Interviewer: What surface does this nanobody cover?

Designer: A mostly helical face, with a little adjoining loop, on a plasmid stabilization system family protein from the Brucella/Ochrobactrum group. The structures and outcomes here all come from computation, not experiment.

Interviewer: The target sequence, possibly one domain of the protein, is: MTPFIRPAAQADLIEIGDYIAIDNPDRALSFIAEFKALIFSAIAVRPDSFPARPDLGEGLRVARHHRYLVFFTHNAERIEVLRILHGARDLQSILN

The starting nanobody, numbered sequentially and not by an antibody scheme, is: EVQLVESGGGLVQAGGSLRLSCVASGITFSRYYTAWYRQPPGNERDWVATILGGLYLYADSVKGRFTVSRDNAKNTLYLQMNSLEPEDTATYYCWDRSNGIWGQGTLVTVSS

Folding the sequences together gives this model.
Amino acid sequence: MTPFIRPAAQADLIEIGDYIAIDNPDRALSFIAEFKALIFSAIAVRPDSFPARPDLGEGLRVARHHRYLVFFTHNAERIEVLRILHGARDLQSILN
Amino acid sequence: EVQLVESGGGLVQAGGSLRLSCVASGITFSRYYTAWYRQPPGNERDWVATILGGLYLYADSVKGRFTVSRDNAKNTLYLQMNSLEPEDTATYYCWDRSNGIWGQGTLVTVSS
């Protein structure tokens, strides 16, 4: 099942890349490639192996990559990546 | 001076194909983010396709018909557009995130 990266999650990835690229442009590239591997290799293959977060949203699951959290849903039709957020942020207010 | 120059636009019949190019001069394209946008006549600029850190992402309206690619040796971004529809009529722009610059655009007109 091929994940769909929603526009908000795309914007999140751009912000992450911008932040890293200030000091290390090559690392920005490689770090985003690591998110690609997590999303299209790990999440796509075993979406149910990742912790559920129903407190933050129905059907919501989370995968961690360094200090970032990849929020996604999984249903019969597809996997959708909703947001990619730094773990220190106020997740309740951001996800709603 | 830093510039992005789009080319390859023109008039094409529905069902046809075009390949757009965007050549960067005075800078190297960002390796982590470049994109194509389009502005239909009388409308706002809409996202079309993105290369983001090895991800190739497409708006739902063009998925399966358009392919974005980049040739780093030629410092050129491409958009291959197949199965064109009248609603694809727009001025197409490339954008480079690291330098924060837009090209001047290339007009694509798809006739029915």
């Amino acid at each position: 099942m091929t994940p769909f990266i929603r526009p908000a999650a795309q914007a999140d990835l751009i912000e992450i890349g911008d932040y890293i690229a200030i000091d290390n442009p090559d690392r920005a590239l490689s770090f985003i490639a690591e998110f690609k591997a997590l999303i299209f290799s790990a999440i796509a293959v075993r979406p149910d192996s990742f912790p559920a977060r129903p407190d933050l949203g129905e059907g919501l699951r989370v995968a961690r990559h360094h200090r970032y959290l990849v929020f996604f849903t999984h249903n019969a039709e597809r996997i959708e990546v909703l947001r990619i957020l730094h773990g220190a942020r106020d997740l309740q207010s951001i996800l709603n | 001076e830093v510039q992005l120059v789009e080319s390859g636009g023109g008039l094409v019949q529905a069902g046809g194909s075009l390949r757009l190019s965007c050549v960067a001069s005075g800078i190297t394209f960002s390796r982590y983010y470049t994109a194509w946008y389009r502005q239909p006549p009388g409308n706002e600029r809409d996202w079309v396709a993105t290369i983001l850190g090895g991800l190739y992402l497409y708006a739902d309206s063009v998925k399966g018909r358009f392919t974005v690619s980049r040739d780093n040796a030629k410092n050129t971004l491409y958009l291959q557009m197949n199965s064109l529809e009248p609603e694809d009529t727009a001025t197409y722009y490339c954008w480079d995130r690291s330098n924060g610059i837009w090209g001047q655009g290339t007009l694509v007109t798809v006739s029915s």

Each variant is compared with its parent, the best design so far. Can you tell me whether G53→D, in the binder's CDR2, damages the interface?

Designer: Yes, predicted binding suffers badly. G53 just grazes the target's L29, I32 and A33, and with aspartate no reliable pose emerges. A charged side chain probably fits poorly so close to that nonpolar patch. The parent stays.

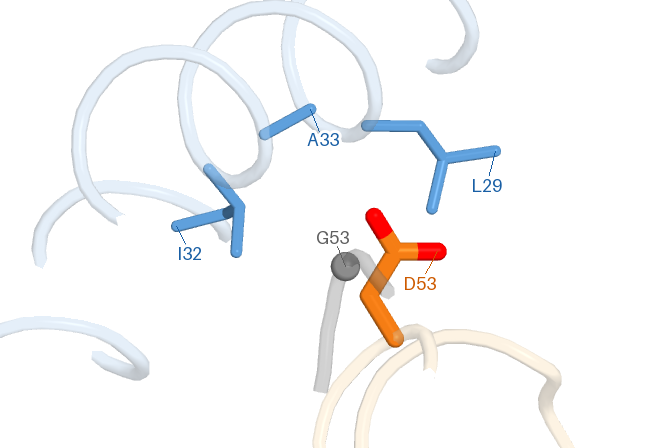
G53→D near target L29, I32 and A33, with the old residue gray, the new one orange and the target's residues blue. Here and below, any dashes link polar atoms that lie close in one sampled model; only those that persist from model to model count as bonds in the text.

Interviewer: Would you expect R97→Q, in CDR3, to help the binder engage the target?

Designer: No, it should greatly hinder engagement. R97 rests against the target's I14 and D18 and forms a salt bridge with D18. Neutral glutamine cannot supply that charge pairing, and the variant has no dependable pose. This parent seems to need its arginine, so it keeps it.

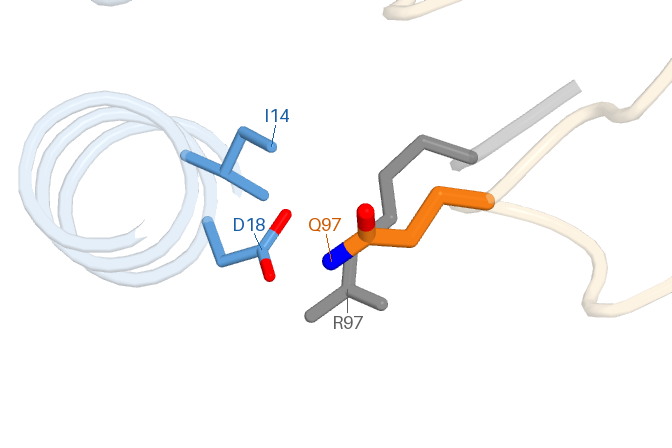
R97→Q laid onto the parent's pose, with target I14 and D18.

Interviewer: Tell me whether Y32→L and Y33→H in CDR1, with L55→F in CDR2, leave binding better or worse.

Designer: Better, by prediction. Y32 lies against the target's G17, D18 and I32 and hydrogen bonds to D18, whereas leucine settles on A28. Position 33 trades contact with target I14 for a histidine hydrogen bond to D18. F55 keeps leucine's contacts with target I5, K36 and F40 and adds L13, I32, F35 and I39, a greasy patch that plausibly suits a broad ring.

Elsewhere, binder L57 gains contact with I14, R97 loses it, and framework W47 leaves target Q10. No single mutation can take the credit, and all three enter the new parent.

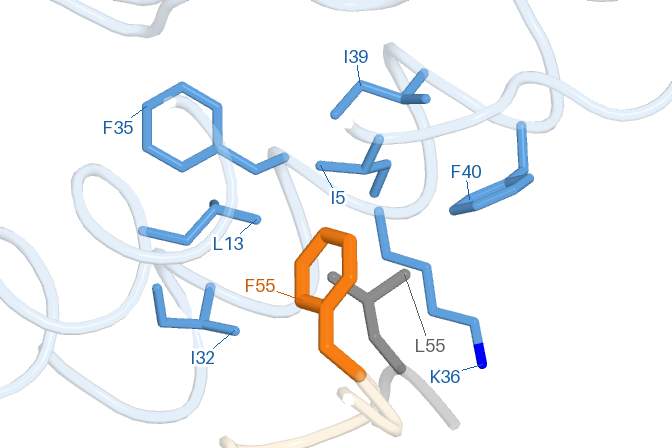
L55→F with target I5, L13, I32, F35, K36, I39 and F40.

Interviewer: What's the verdict on H33→R?

Designer: Strongly unfavourable, with much weaker predicted binding. H33 hydrogen bonds to the target's D18, while arginine yields no credible pose. Its charge complements aspartate, but its length may be hard to accommodate here. H33 stays.

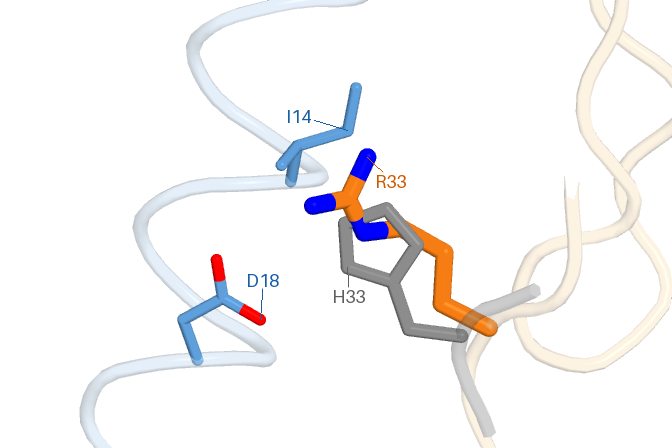
H33→R with target I14 and D18.

Interviewer: Does L32→D make the association less stable?

Designer: Yes, the modelled association becomes less stable. Leucine sits against the target's A28, but aspartate only skims A21, A28 and L29. Binder R31 also loses target L29, although K63 picks up target F4. These nonpolar neighbours probably offer a carboxylate little in return for shedding water. Leucine remains.

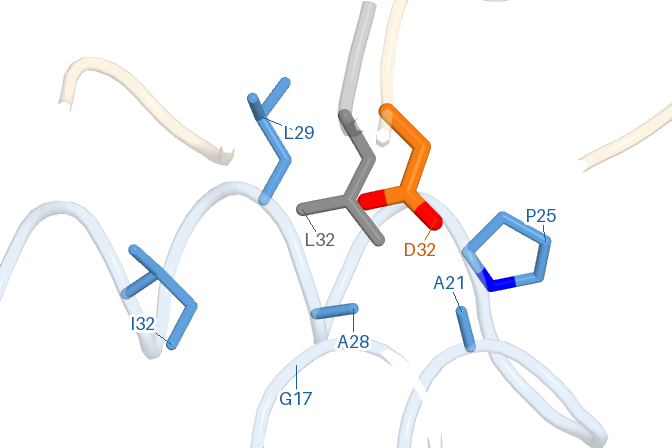
L32→D with target G17, A21, P25, A28, L29 and I32.

Interviewer: Does R31→N, also in CDR1, damage the interface?

Designer: Yes, binding likely suffers a great deal. R31 leans on the target's L29, which asparagine hardly reaches, and binder L32 loses target A28 too. Arginine's long hydrocarbon stem may provide packing that a short amide cannot. We keep R31.

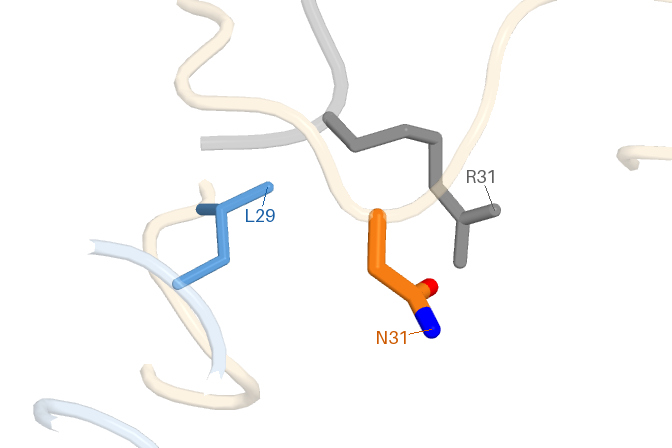
R31→N beside target L29.

Interviewer: Would you expect R97→Q to help on the current parent?

Designer: Yes, here it should help. Glutamine gives up arginine's packing and salt bridge with target D18 and only brushes D18 and A21, while binder L32 gains target G17. The contacts don't fully explain the reversal. Perhaps arginine matters less now that it no longer covers I14 and binder H33 engages D18. A mutation's effect depends on its background, and Q97 joins the parent.

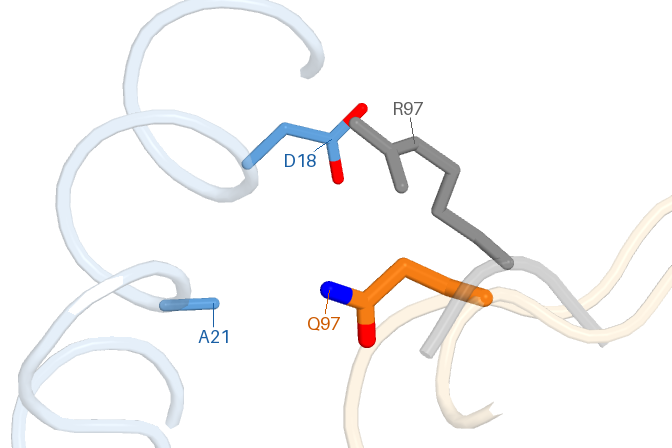
R97→Q with target D18 and A21.

Interviewer: Does G54→D, in CDR2, leave binding better or worse?

Designer: Worse, the prediction says. Glycine's backbone hydrogen bonds to the target's K36. Aspartate retains that bond and also lies against K36, so the contacts don't account for the decline. The loop may prefer glycine's conformational freedom. G54 is retained.

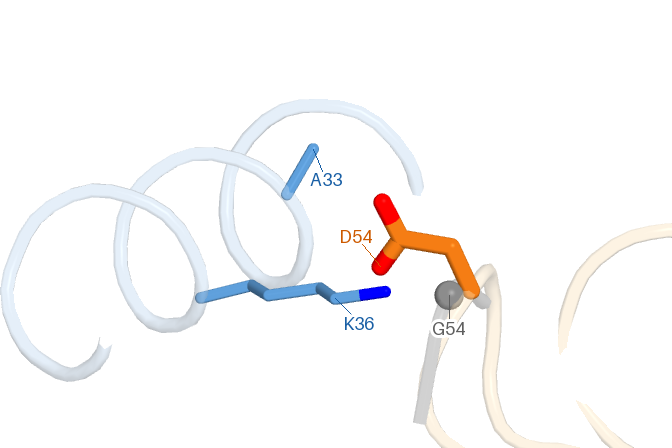
G54→D with target A33 and K36.

Interviewer: What's your verdict on Y58→F in CDR2 together with Q97→K?

Designer: Favourable: predicted binding improves. Y58 scarcely meets the target's Q10, whereas F58 hydrogen bonds to it through the backbone. K97 packs against target D18, which glutamine only brushes, and returns a positive charge to that acidic spot, though no salt bridge appears. Either mutation could be responsible, and both are carried forward.

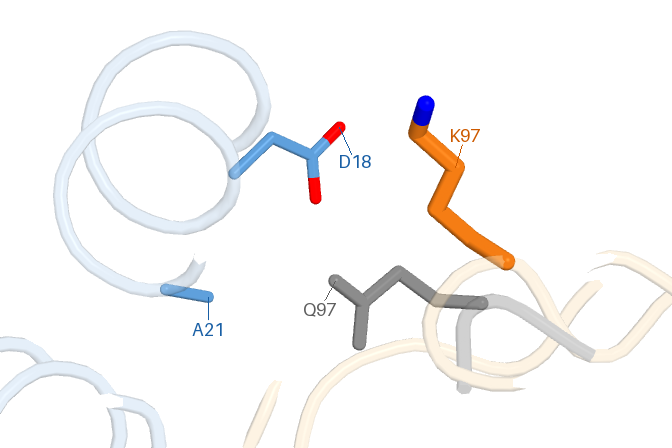
Q97→K with target D18 and A21.

Interviewer: Does T50→E, in CDR2, make the association less stable?

Designer: Yes, far less stable in the prediction. T50 rests on the target's I14, and glutamate leaves no trustworthy pose. A longer, charged side chain is probably difficult to bury against isoleucine. Threonine stays.

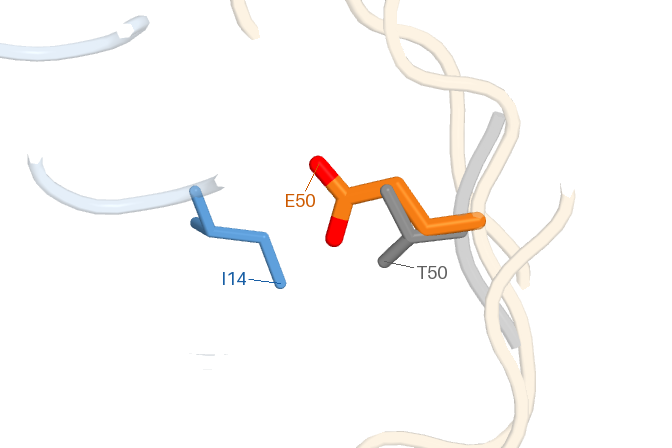
T50→E beside target I14.

Interviewer: Can you tell me whether L52→E with F55→W, both in CDR2, damages the interface?

Designer: Yes, binding likely suffers severely. L52 nestles against the target's L13, I14 and I32, F55 fills the patch around F35, I39 and F40, and the variant has no convincing pose. Glutamate may bury a charge, tryptophan may be too bulky, or both. Neither is adopted.

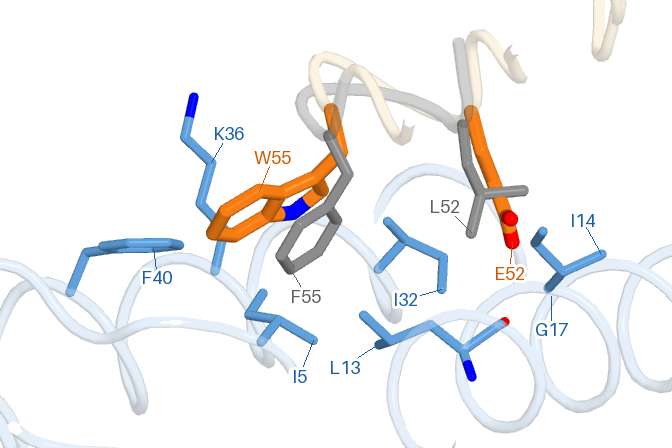
L52→E and F55→W laid onto the parent's pose, with target I5, L13, I14, G17, I32, K36 and F40.

Interviewer: Would you expect L57→H, in CDR2, to help engagement?

Designer: No, it should hinder it considerably. Leucine contacts the target's Q10 and I14, while histidine contacts A11 and I14 in a shifted pose. Binder L52 loses L13 and gains G17 and L29, binder L32 loses A28 and L29, and H33 now presses on D18. The polar ring may suit this spot poorly enough to unsettle the wider fit. The parent is unchanged.

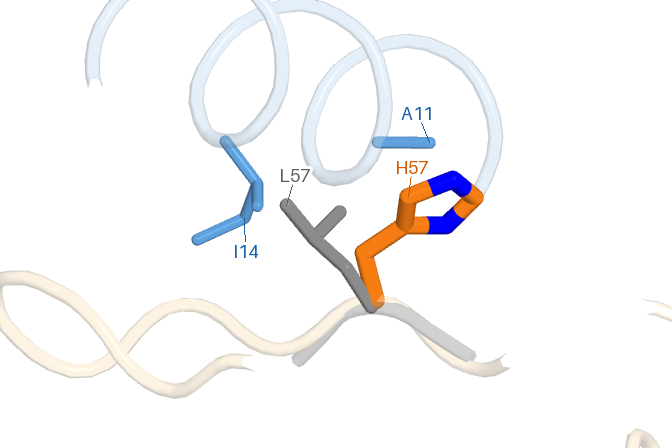
L57→H with target A11 and I14, the old binder laid onto the new pose.

Interviewer: Tell me whether L32→Y with G54→T leaves binding better or worse.

Designer: Much worse, as computed. Tyrosine keeps leucine's contacts with target A28 and L29 and spreads onto G17, D18, A21 and I32. T54 preserves the backbone bond to target K36, but neighbouring F55 loses target F35. Branched threonine might strain the loop, as would fit the earlier aspartate result, though the two mutations can't be separated. Wider contact doesn't guarantee a better design, and both are dropped.

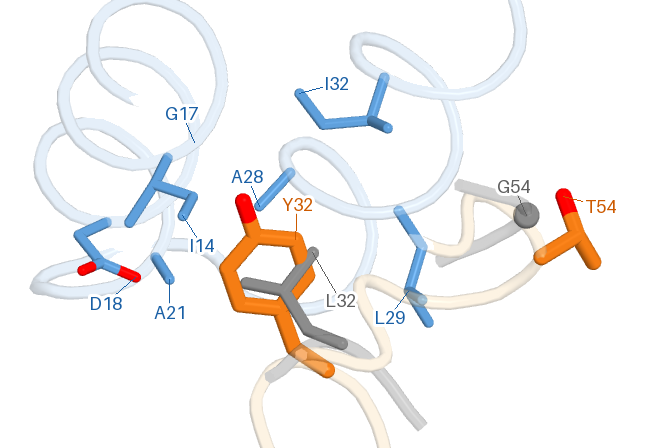
The L32→Y and G54→T variant, with target I14, G17, D18, A21, A28, L29 and I32.

Interviewer: What's the verdict on F58→D?

Designer: Very unfavourable, with far weaker binding expected. The backbone hydrogen bond to target Q10 survives, but binder T50 loses target I14. The ring may support the loop's shape in a way aspartate cannot, although the contacts don't establish that. F58 remains.

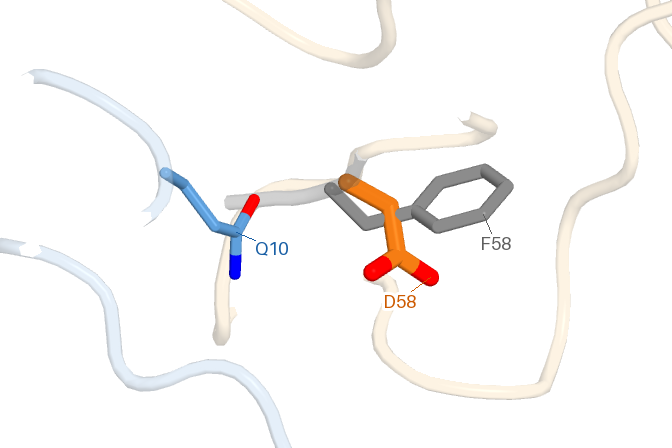
F58→D beside target Q10.

Interviewer: Does L57→F make the association less stable?

Designer: No, it is predicted to become more stable. Phenylalanine meets the same target residues as leucine, Q10 and I14. Meanwhile binder L32 loses L29, T50 loses I14, and F58 loses its bond to Q10, so the contacts alone don't explain the gain. A larger nonpolar ring may cover the site more snugly, without histidine's polarity. F57 goes into the parent.

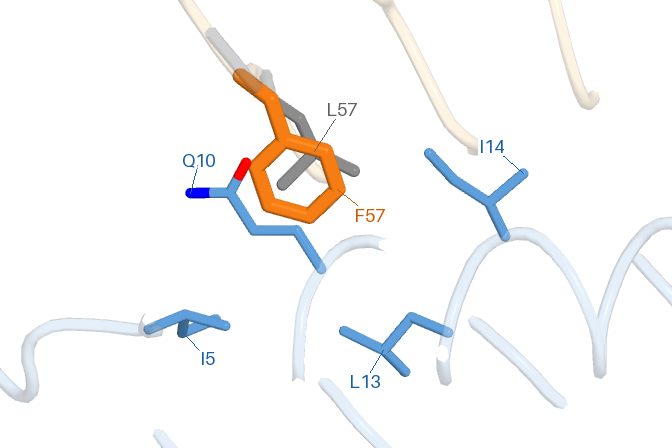
L57→F with target I5, Q10, L13 and I14.

Interviewer: Does L52→M with F57→Q damage the interface?

Designer: Yes, predicted binding suffers heavily. In the parent, L52 covers target L13, I14 and I32, and F57 covers Q10 and I14. The variant has no reliable pose. Flexible methionine and polar glutamine may loosen the packing around I14, but their shares are unknown. The parent stands.

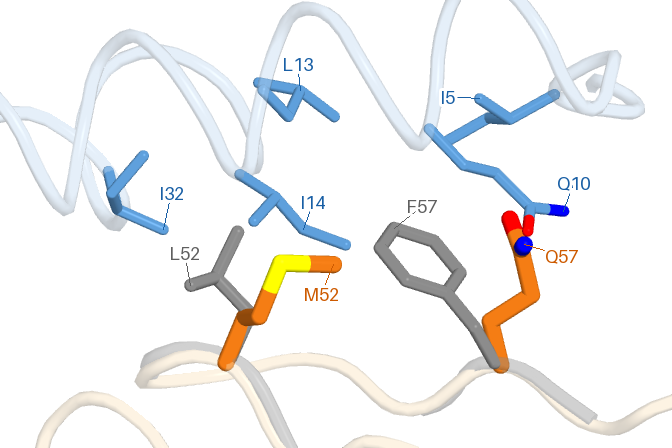
L52→M and F57→Q laid onto the parent's pose, with target I5, Q10, L13, I14 and I32.

Interviewer: Would you expect L52→I with F57→M to help engagement?

Designer: No, it should hinder engagement greatly. With both of those partners of target I14 replaced, no dependable pose emerges. The new side chains are hydrophobic, so shape probably matters too: isoleucine branches nearer the backbone than leucine, and methionine lacks a flat ring. Either could be at fault, and neither is kept.

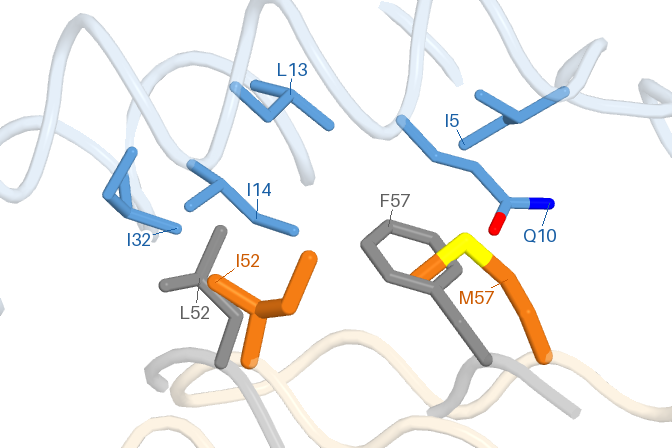
L52→I and F57→M with target I5, Q10, L13, I14 and I32.

Interviewer: Does L52→H with F57→Y leave binding better or worse?

Designer: Worse, according to the prediction. H52 still contacts target I14 and I32 and adds hydrogen bonds to D18 and the backbone of I14, but it loses leucine's contact with L13. Y57 meets Q10 and I14 as phenylalanine does. The new bonds may not repay the cost of placing polar groups in a greasy site, though neither mutation is isolated. We keep the parent.

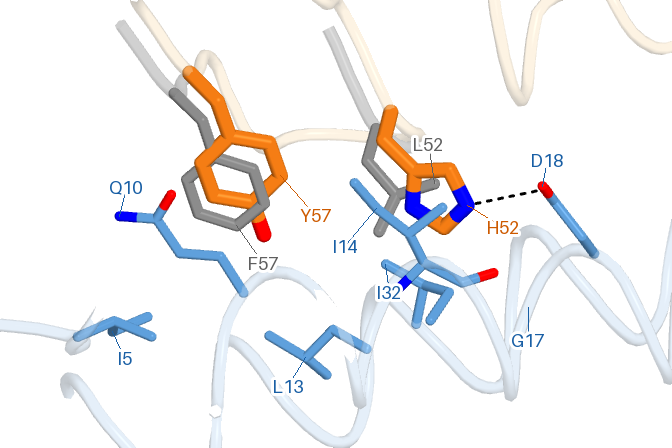
L52→H and F57→Y with target I5, Q10, L13, I14, G17, D18 and I32.

Interviewer: Which design is best overall?

Designer: The one carrying Y32→L, Y33→H, L55→F, L57→F, Y58→F and R97→K. It has a confidently modelled interface and is predicted to bind far better than the start.

Its sequence is: EVQLVESGGGLVQAGGSLRLSCVASGITFSRLHTAWYRQPPGNERDWVATILGGFYFFADSVKGRFTVSRDNAKNTLYLQMNSLEPEDTATYYCWDKSNGIWGQGTLVTVSS

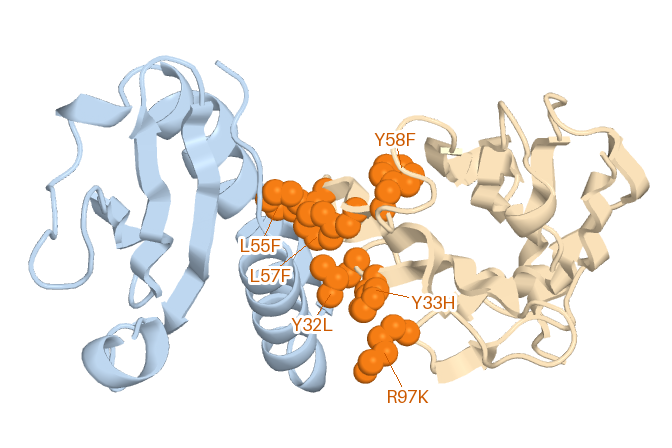
The whole final complex, with the target pale blue, the binder pale orange and side chains that differ from the start as orange spheres.

Interviewer: What does this target want from a binder?

Designer: The predictions favor a well-fitted hydrophobic core from CDR2: leucine at 52 on the target's L13, I14 and I32, phenylalanine at 55 in the patch around I5, F35, I39 and F40, and phenylalanine at 57 over Q10 and I14. The evidence is most direct for 57, since 52 and 55 only change alongside other positions.

Around that core, they favor the binder's long R31 on target L29, nonpolar L32 by A28, and glycine at 53 and 54, with the backbone of 54 bonding to K36. Target D18 takes a hydrogen bond from H33 and contact from K97, and a salt bridge there isn't always needed.

They disfavor acidic side chains at binder positions 32, 50, 53, 54 and 58, arginine at 33, asparagine at 31 and histidine at 57. Extra contacts or hydrogen bonds seem a poor trade when they disturb the hydrophobic fit.